# Replacements in a nanobody against a bacterial PTS sugar transporter subunit IIB

An arginine on one of the target's helices was the most distinctive residue of this site, offering both a positive charge and a long side chain to pack against. The target was subunit IIB of a bacterial PTS sugar transporter, and the binder was a 117-residue nanobody. All structures and binding outcomes here came from computational prediction, not measurement.

Target sequence: MDFSLVRVDNRLVHGQIIETWLPFLRATRIIVVNDEVASSFFRETVIRMAVPREVDVLVYGVEEFGLSDNARQNEDGRTIVLFSGLNDIMRAFEDGFRFPSLNIGNLYSDDCTLRCSPSVALAATDIAHIRTLLESGVTVELRSVPSDKPLDVRALLAPGNEQGR

Starting nanobody: QVQLQESGGGLVQAGGSLRLSCKASGIIVSRYTMTWYRQAPGKERELVALIFPSGIPLTVDSVKGRFTISRDNVQNTVYLEMNNLKPEDTAVYYCNAFDVDTLKDYWGQGTQVTVSS

Predicted structure:
């Protein structure tokens, strides 16, 4: 079973996830894939306290998640997988993690970026990662909350599109 | 038949400047995402800079402020202006044209840049 959502979000678990994505997807589990959270009891605890008690929270380091078949099991398809950035998702992808689609919800950088939406600005390296995912057959969408119309990243990168509104 | 031809590489002392050119035929550069990659010996090919069909350029952080990508639509040519060159910039530089709609790309043969200390 594919995961209900594979999402990039700089803030990992926050109000948009809890108040919109969890009930929209009827998700029962959140997997956080992040080296800093996985190595910090306090950061993991803060995440668990923010999530409703009936939702399971699992935390993995990036290499651990990418290489572990057990970590990537999704028997009922009601799981949200969260990464804080495109670099970590590509690390897991290189280790064998596969998914049909990727949601970019929040991704910021102050450096030379292509601004795509109020919540998403893409650096040159993000574009390189997105190109790799597209070439691998992954659909990449920008969508902050479920009520937003999903925006295929190809529409933003095609000739003649306005950028950074 | 699509061809991308890089030129402008060579040997330069650290702190120096070079301008690479990528002249295209068989495509119109303003309809593609044009990208410069580089590959140092024993390393994987890495993105350096790109310019979208819209004309918006992006560079990687490691060359920010030193490298500038630009495009001349009349000459059908993409440039990489490289300033304040460092020995770690030593690599073969490749031009790439990528069509996001078809996922097809084209590669040049590469031009060597060597920065001596």
């Amino acid at each position: 079973m594919d995961f209900s959502l594979v999402r990039v979000d700089n803030r990992l678990v926050h109000g948009q996830i809890i108040e919109t994505w969890l009930p929209f997807l009827r998700a029962t589990r959140i997997i956080v894939v992040n080296d800093e959270v996985a190595s910090s009891f306090f950061r993991e605890t803060v995440i668990r306290m923010a999530v409703p008690r009936e939702v399971d929270v699992l935390v993995y380091g990036v290499e651990e998640f990418g290489l572990s078949d057990n970590a990537r099991q999704n028997e009922d398809g009601r799981t949200i997988v969260l990464f804080s950035g495109l670099n970590d998702i590509m690390r897991a992808f290189e280790d064998g993690f596969r998914f049909p689609s990727l949601n970019i919800g929040n991704l910021y950088s102050d450096d030379c970026t292509l601004r795509c939406s109020p919540s998403v600005a893409l650096a040159a390296t993000d574009i390189a990662h997105i190109r790799t995912l597209l070439e691998s057959g992954v659909t990449v969408e920008l969508r902050s909350v479920p009520s937003d119309k999903p925006l295929d990243v190809r529409a933003l990168l095609a000739p003649g599109n306005e950028q950074g509104r | 038949q699509v061809q991308l031809q890089e030129s402008g590489g060579g040997l330069v002392q650290a702190g120096g400047s070079l301008r690479l050119s990528c002249k295209a035929s068989g495509i119109i550069v303003s309809r593609y995402t044009m990208t410069w990659y580089r590959q140092a010996p024993g390393k994987e090919r890495e993105l350096v800079a790109l310019i979208f069909p819209s004309g918006i350029p992006l560079t990687v952080d490691s060359v920010k402020g030193r490298f500038t990508i630009s495009r001349d639509n009349v000459q059908n040519t993409v440039y990489l202006e490289m300033n304040n060159l460092k020995p770690e910039d030593t690599a073969v530089y490749y031009c790439n044209a990528f069509d996001v709609d078809t996922l097809k790309d084209y590669w040049g043969q590469g031009t060597q840049v060597t920065v001596s200390s």

Numbering is sequential along each chain, with no antibody scheme. At the start, the target's Arg131 formed hydrogen bonds with the binder's Tyr37 and Asn96 and a salt bridge with its Asp105. Each variant was built on the best design so far and compared with it.

## F52V and F98E

With F52V and F98E, predicted target engagement fell below that of the starting design. The binder's Phe52, in CDR2, had packed on the target's Leu114, Ile127 and Leu157, and Phe98, in CDR3, on Arg131 and Glu135. No reliable pose emerged. Losing both rings may have removed too much nonpolar surface, and Glu98 may have repelled Glu135.

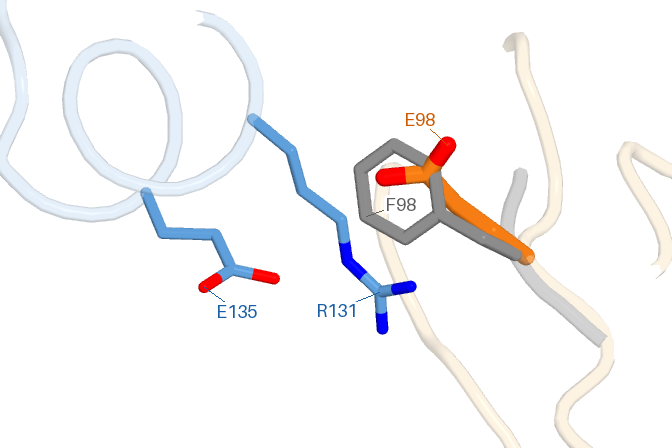
F98E laid onto the earlier pose near Arg131 and Glu135, with the old side chain gray, the new one orange and target residues blue. Only one of the repeated predictions is pictured each time, with dashes for its possible hydrogen bonds; only those that persist from model to model count as bonds in the text.

## L50F, P53N and I56T

For L50F, P53N and I56T, the predicted outcome was a loss of affinity. These CDR2 positions had rested on the target's Ile127, Pro159 and Leu114, respectively. Two became polar and one bulkier, which could have spoiled a nonpolar fit, but the variant could not be placed with confidence.

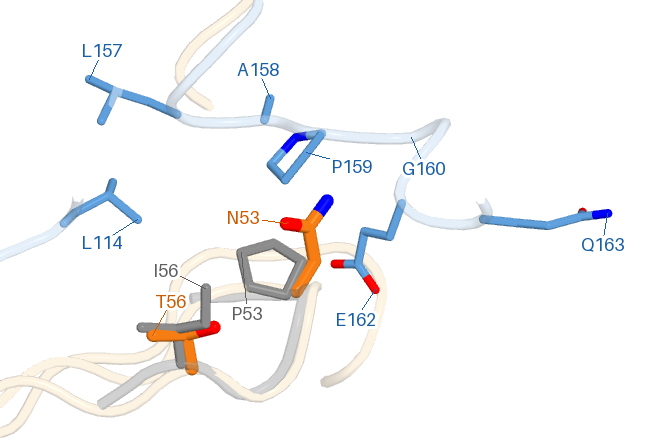
P53N and I56T with target Leu114, Pro159 and neighbors.

## P53V, T59W and L103Q

P53V, T59W and L103Q together came out worse in the prediction than the starting design. The binder's Pro53 had packed on the target's Pro159 and Leu103 on Leu134, while Thr59 only grazed Cys112 and Ala124. Glutamine was plausibly a poor partner for Leu134, though an uncertain pose and three simultaneous changes left the cause open.

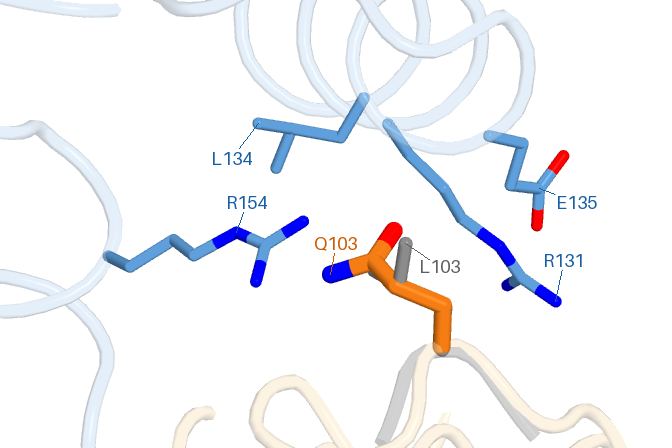
L103Q laid onto the earlier pose near target Arg131, Leu134, Glu135 and Arg154.

## F98W

The F98W form was predicted to grip the target far more tightly. Where the binder's Phe98 had packed on the target's Arg131 and Glu135, Trp98 packed on Arg131, Leu134 and Leu157 and hydrogen-bonded to Glu135. Tryptophan has a broader ring and an NH donor that phenylalanine lacks, which probably suited this mix of charged and nonpolar neighbors. This became the best design so far.

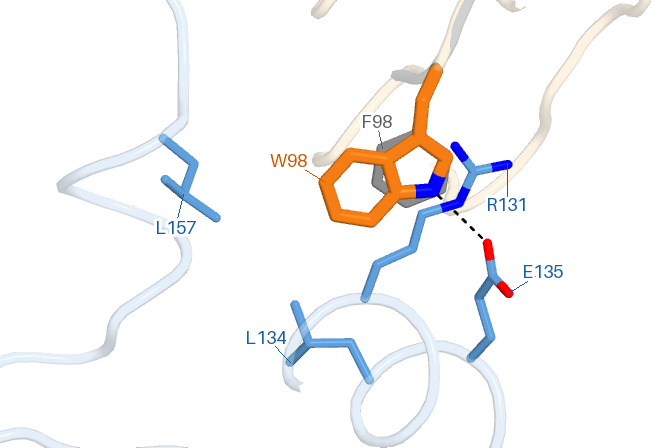
F98W with target Arg131, Leu134, Glu135 and Leu157.

## N96E, W98I and T102D

N96E, W98I and T102D seemed to diminish predicted affinity sharply. In CDR3, Asn96 had hydrogen-bonded to the target's Arg131, Trp98 had lain against that arginine, and Thr102 had brushed Arg154. Adding acids near arginines might sound attractive, but no dependable pose resulted. Isoleucine could supply neither the ring nor the hydrogen bond of Trp98, a likely part of the problem.

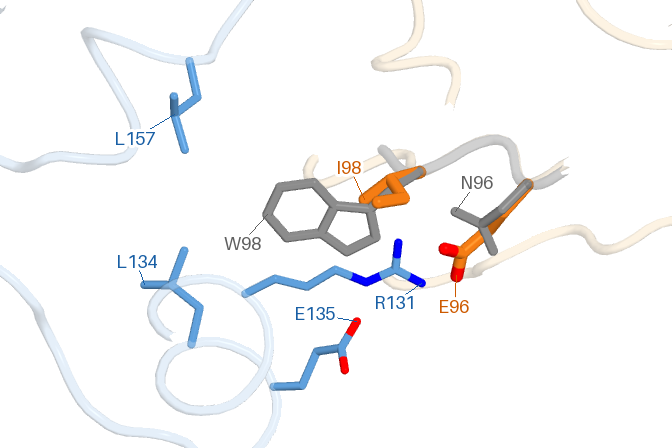
W98I and N96E laid onto the earlier pose near target Arg131, Leu134, Glu135 and Leu157.

## P53M, V100W and D105Y

With P53M, V100W and D105Y, modelled engagement was greatly reduced. The binder's Pro53 had sat on the target's Pro159. Val100 had packed on Arg154, Leu157 and Ala158, with a backbone hydrogen bond to Arg154, and Asp105 had paired with Arg131. The pose became uncertain, perhaps because larger side chains crowded the interface while the salt bridge was removed.

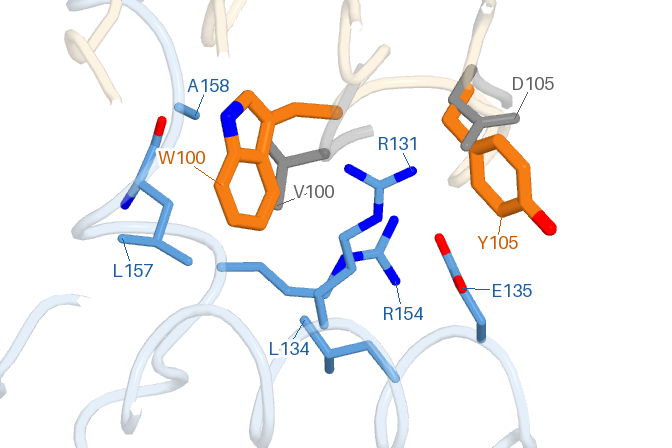
V100W and D105Y laid onto the earlier pose near target Arg131, Arg154, Leu157 and Ala158.

## W98M

For W98M, the predicted outcome was a large loss of affinity, and no trustworthy pose was found. This replacement isolated the binder's position 98. Methionine is hydrophobic, but it has no flat face for the target's Arg131 and no side-chain donor for Glu135, so hydrophobicity alone was apparently insufficient.

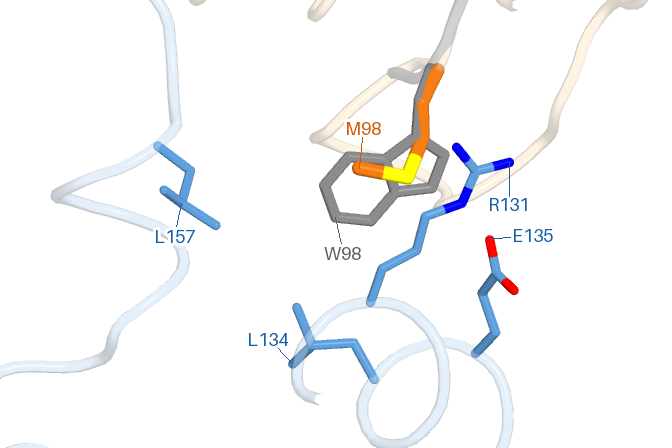
W98M laid onto the earlier pose near target Arg131, Leu134, Glu135 and Leu157.

## F52E and T102L

F52E with T102L fared worse in the prediction than the best design so far. The binder's Glu52 kept the target's Ile127 but lost Leu114 and Leu157, and Leu102 gave up the faint touch on Arg154. New packing of binder Leu47 on Thr125 and Leu50 on Ala124 did not compensate. A charge in a nonpolar patch was the likelier cost.

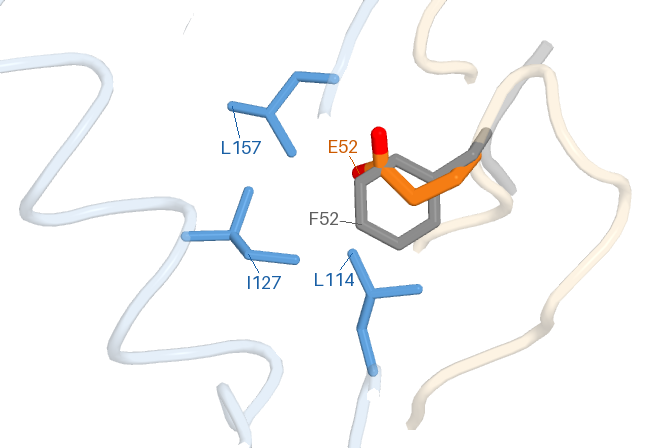
F52E with target Leu114, Ile127 and Leu157.

## R31M, T33L and S54T

The form carrying R31M, T33L and S54T was predicted to grip more tightly. In CDR1, Met31 packed on the target's Pro159, which Arg31 had only skimmed, and position 33 traded a light touch on Leu157 for one on Ile127. Position 54 made no lasting contact before or after.

Elsewhere, binder Leu50 gained packing on Ala124, Pro53 on Leu157 and Trp98 on Glu135, while Asp101 lost a backbone hydrogen bond to Arg154. Better nonpolar coverage may explain the gain, though no replacement could be credited alone. All three were carried forward.

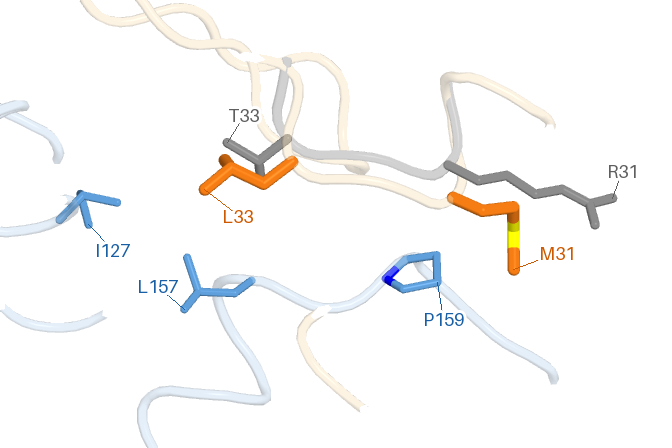
R31M and T33L with target Ile127, Leu157 and Pro159.

## L58Q

L58Q seemed to weaken predicted affinity greatly. The binder's Leu58, in CDR2, had packed on the target's Cys112, Thr113, Leu114, Ala123 and Ala124. Gln58 kept the alanines and hydrogen-bonded to Thr113 and the backbone of Leu122 and Ala124. However, binder Ile56 lost Leu114 and Lys64 lost Cys112. Polar groups give up water to form such bonds, which here apparently did not repay the lost packing.

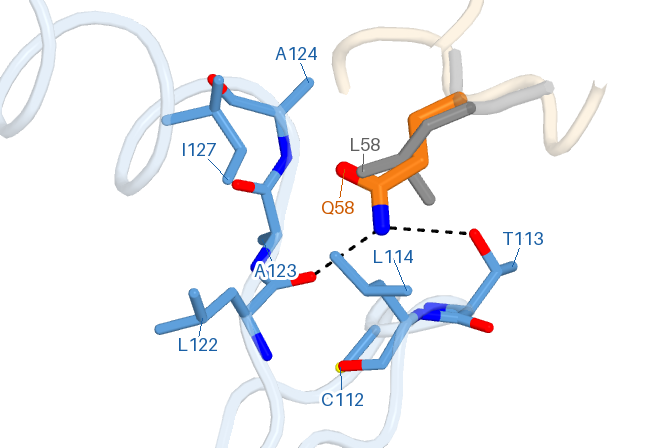
L58Q with target Cys112, Thr113, Leu114, Leu122, Ala123 and Ala124.

## F52L and D99S

With F52L and D99S, predicted engagement improved on the best design so far. The binder's Leu52 packed only on the target's Leu114, giving up Ile127 and Leu157, and neither Asp99 nor Ser99 held a steady contact. The contacts did not explain the gain, which could have come from either replacement. Both were kept.

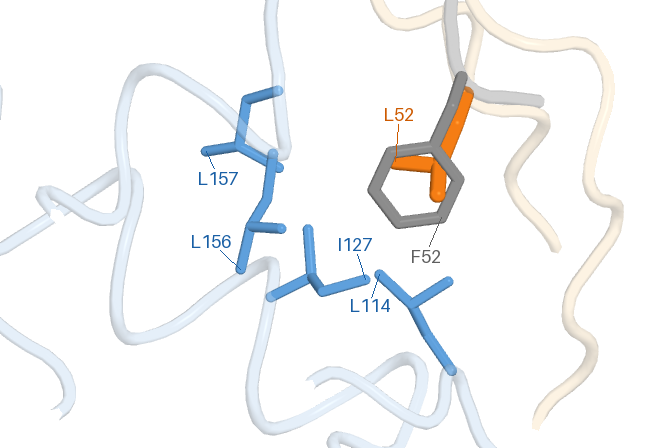
F52L with target Leu114, Ile127, Leu156 and Leu157.

## P53V and L58F

For P53V and L58F, the prediction was a steep loss of affinity. The binder's Pro53 had packed on the target's Leu157, Ala158 and Pro159, whereas Val53 merely grazed Leu157. Phe58 added Leu114, Ala123 and Ile127 to the leucine's Thr113 and Ala124. Yet binder Met31 lost Pro159, Ile56 lost Leu114 and Trp98 lost Leu157, suggesting that the replacements had unsettled the wider fit.

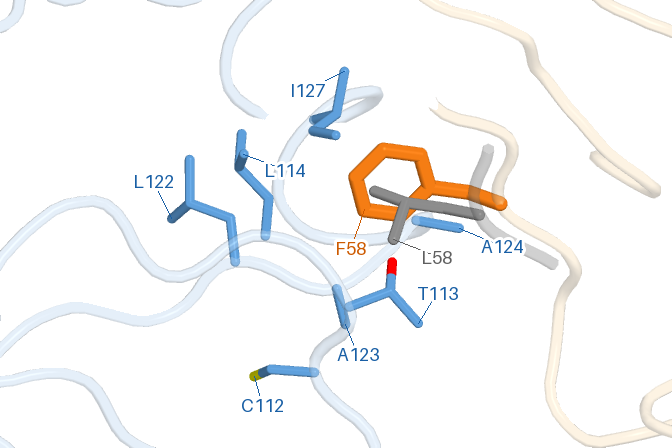
L58F with target Thr113, Leu114, Ala123, Ala124 and Ile127.

## L33D

L33D came out worse in the model than the best design so far. The binder's Leu33 had lightly touched the target's Ile127, and Asp33 just reached Arg131 without forming a salt bridge. Such slight contacts explained little, though an unpaired charge near a nonpolar patch may have been costly.

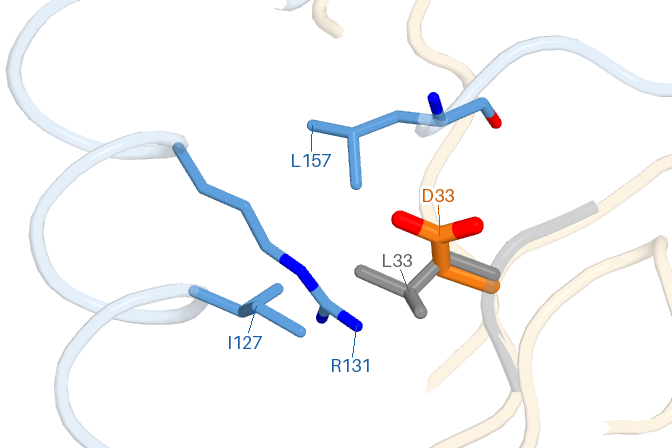
L33D with target Ile127, Arg131 and Leu157.

## N96W and T102E

The N96W and T102E form was predicted to grip less tightly. The binder's Trp96 packed on the target's Arg131 in place of the asparagine's hydrogen bond, and position 102 remained without a steady partner. Binder Tyr37 gained a hydrogen bond to Arg131, and Leu58 and Lys64 gained packing on Leu114 and Asp111, respectively. But Asp105 lost its salt bridge, and Leu103 lost Leu134 and Glu135. The added ring may have disrupted the arrangement around the arginine.

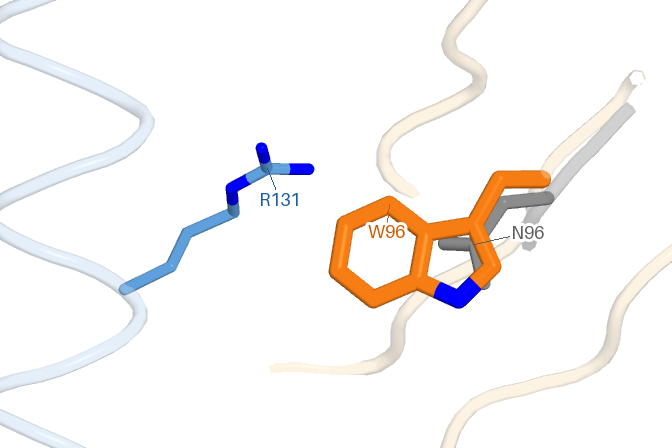
N96W with target Arg131.

## W98Q and T102M

W98Q with T102M seemed to cut predicted affinity heavily, leaving no convincing pose. The binder's Thr102 had lacked a steady contact, whereas Trp98 had packed on the target's Arg131, Glu135 and Leu157 and hydrogen-bonded to Glu135. Glutamine can donate a hydrogen bond too, so the missing ring was the main suspect.

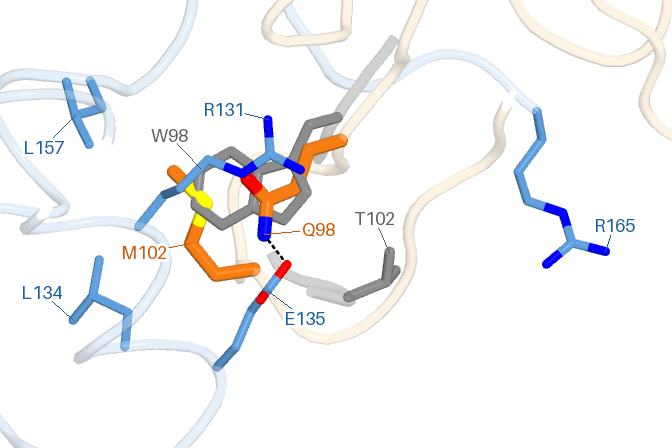
W98Q and T102M with target Arg131, Leu134, Glu135, Leu157 and Arg165.

## P53D

With P53D, computed engagement was far below that of the best design so far. The binder's Asp53 kept the target's Pro159 and hydrogen-bonded to the backbone of Gly160, but lost Leu157 and Ala158. Binder Ile56 also lost Leu114, and Trp98 lost Leu157. Proline's rigid, nonpolar ring may have both shaped CDR2 and fitted this surface, consistent with the decline in every variant that replaced it.

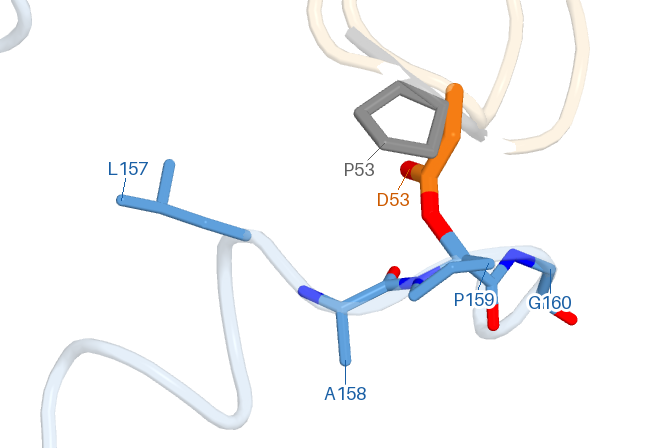
P53D with target Leu157, Ala158, Pro159 and Gly160.

## D101Q

For D101Q, the predicted outcome was essentially unchanged affinity. The binder's Asp101 had brushed the target's Arg165 and Gln101 brushed Pro159, while binder Leu103 lost its packing on Glu135. This CDR3 position appeared peripheral, and the replacement was not carried forward.

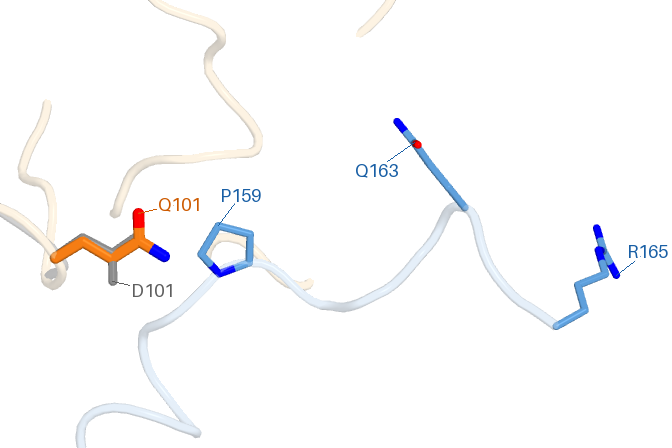
D101Q with target Pro159, Gln163 and Arg165.

## Y32E and D105Y

Y32E with D105Y was predicted to bind worse than the best design so far. The binder's position 32 had no steady contact in either form. Tyr105 only skimmed the target's Arg131 and Glu135, whereas Asp105 had packed on Arg131 and formed a salt bridge with it. Binder Trp98 swapped Leu157 for Leu134, Val100 lost Ala158 and Leu103 lost Glu135. The missing charge pair was a plausible cause.

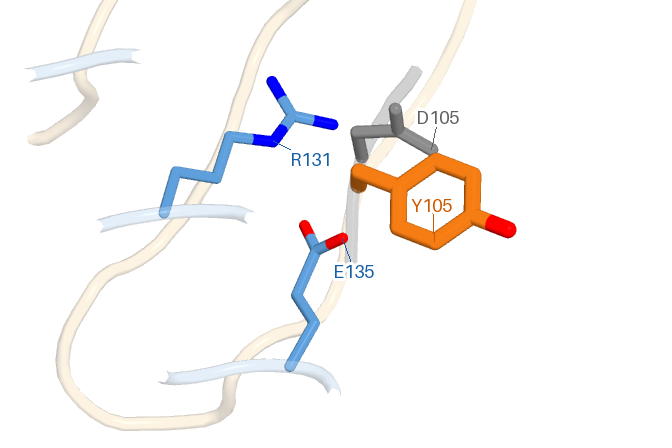
D105Y with target Arg131 and Glu135.

## The resulting design

The best design overall carried R31M, T33L, F52L, S54T, F98W and D99S. It was predicted to bind far better than the starting nanobody, with a confidently modelled interface.

Final sequence: QVQLQESGGGLVQAGGSLRLSCKASGIIVSMYLMTWYRQAPGKERELVALILPTGIPLTVDSVKGRFTISRDNVQNTVYLEMNNLKPEDTAVYYCNAWSVDTLKDYWGQGTQVTVSS

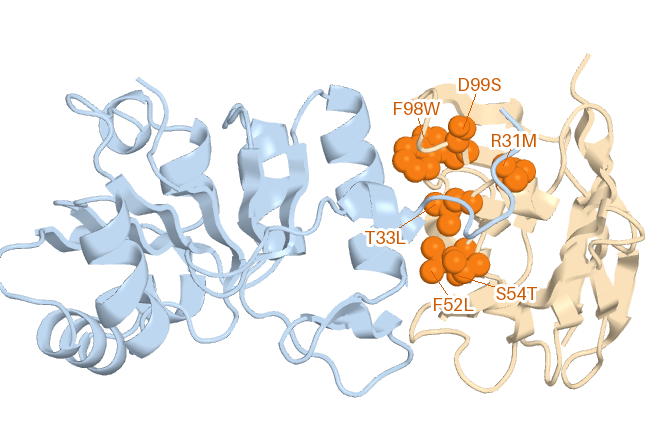
The whole final complex, with the target pale blue, the binder pale orange and side chains that differ from the start as orange spheres.

## What this target wants from a binder

The predictions most clearly favored tryptophan at binder position 98, packed against the target's Arg131 and Leu157 and hydrogen-bonded to Glu135. They also favored keeping the arginine's small polar partners, Asn96 and Asp105, although these were only replaced alongside other residues.

Around that center, the favored surface was nonpolar and moderate in size. The binder's Pro53 covered the target's Leu157, Ala158 and Pro159, with Met31 also on Pro159. Leu58 sat on Thr113 and Ala124, Leu52 and Ile56 on Leu114, and Leu50 on Ala124 and Ile127. Val100 packed on Arg154, Leu157 and Ala158, and Leu103 on Leu134 and Glu135. The framework added Leu47 packing and a salt bridge from Lys64 to the target's Asp111, neither tested by replacement.

The predictions argued against removing the ring at 98, putting acids at 33, 52 or 53, or making 58 polar, even when new hydrogen bonds formed. Variants with bulkier residues at 50, 58, 96 or 100 also lost ground, though always in combination. Extra contacts at one position were a poor guide when its neighbors lost theirs.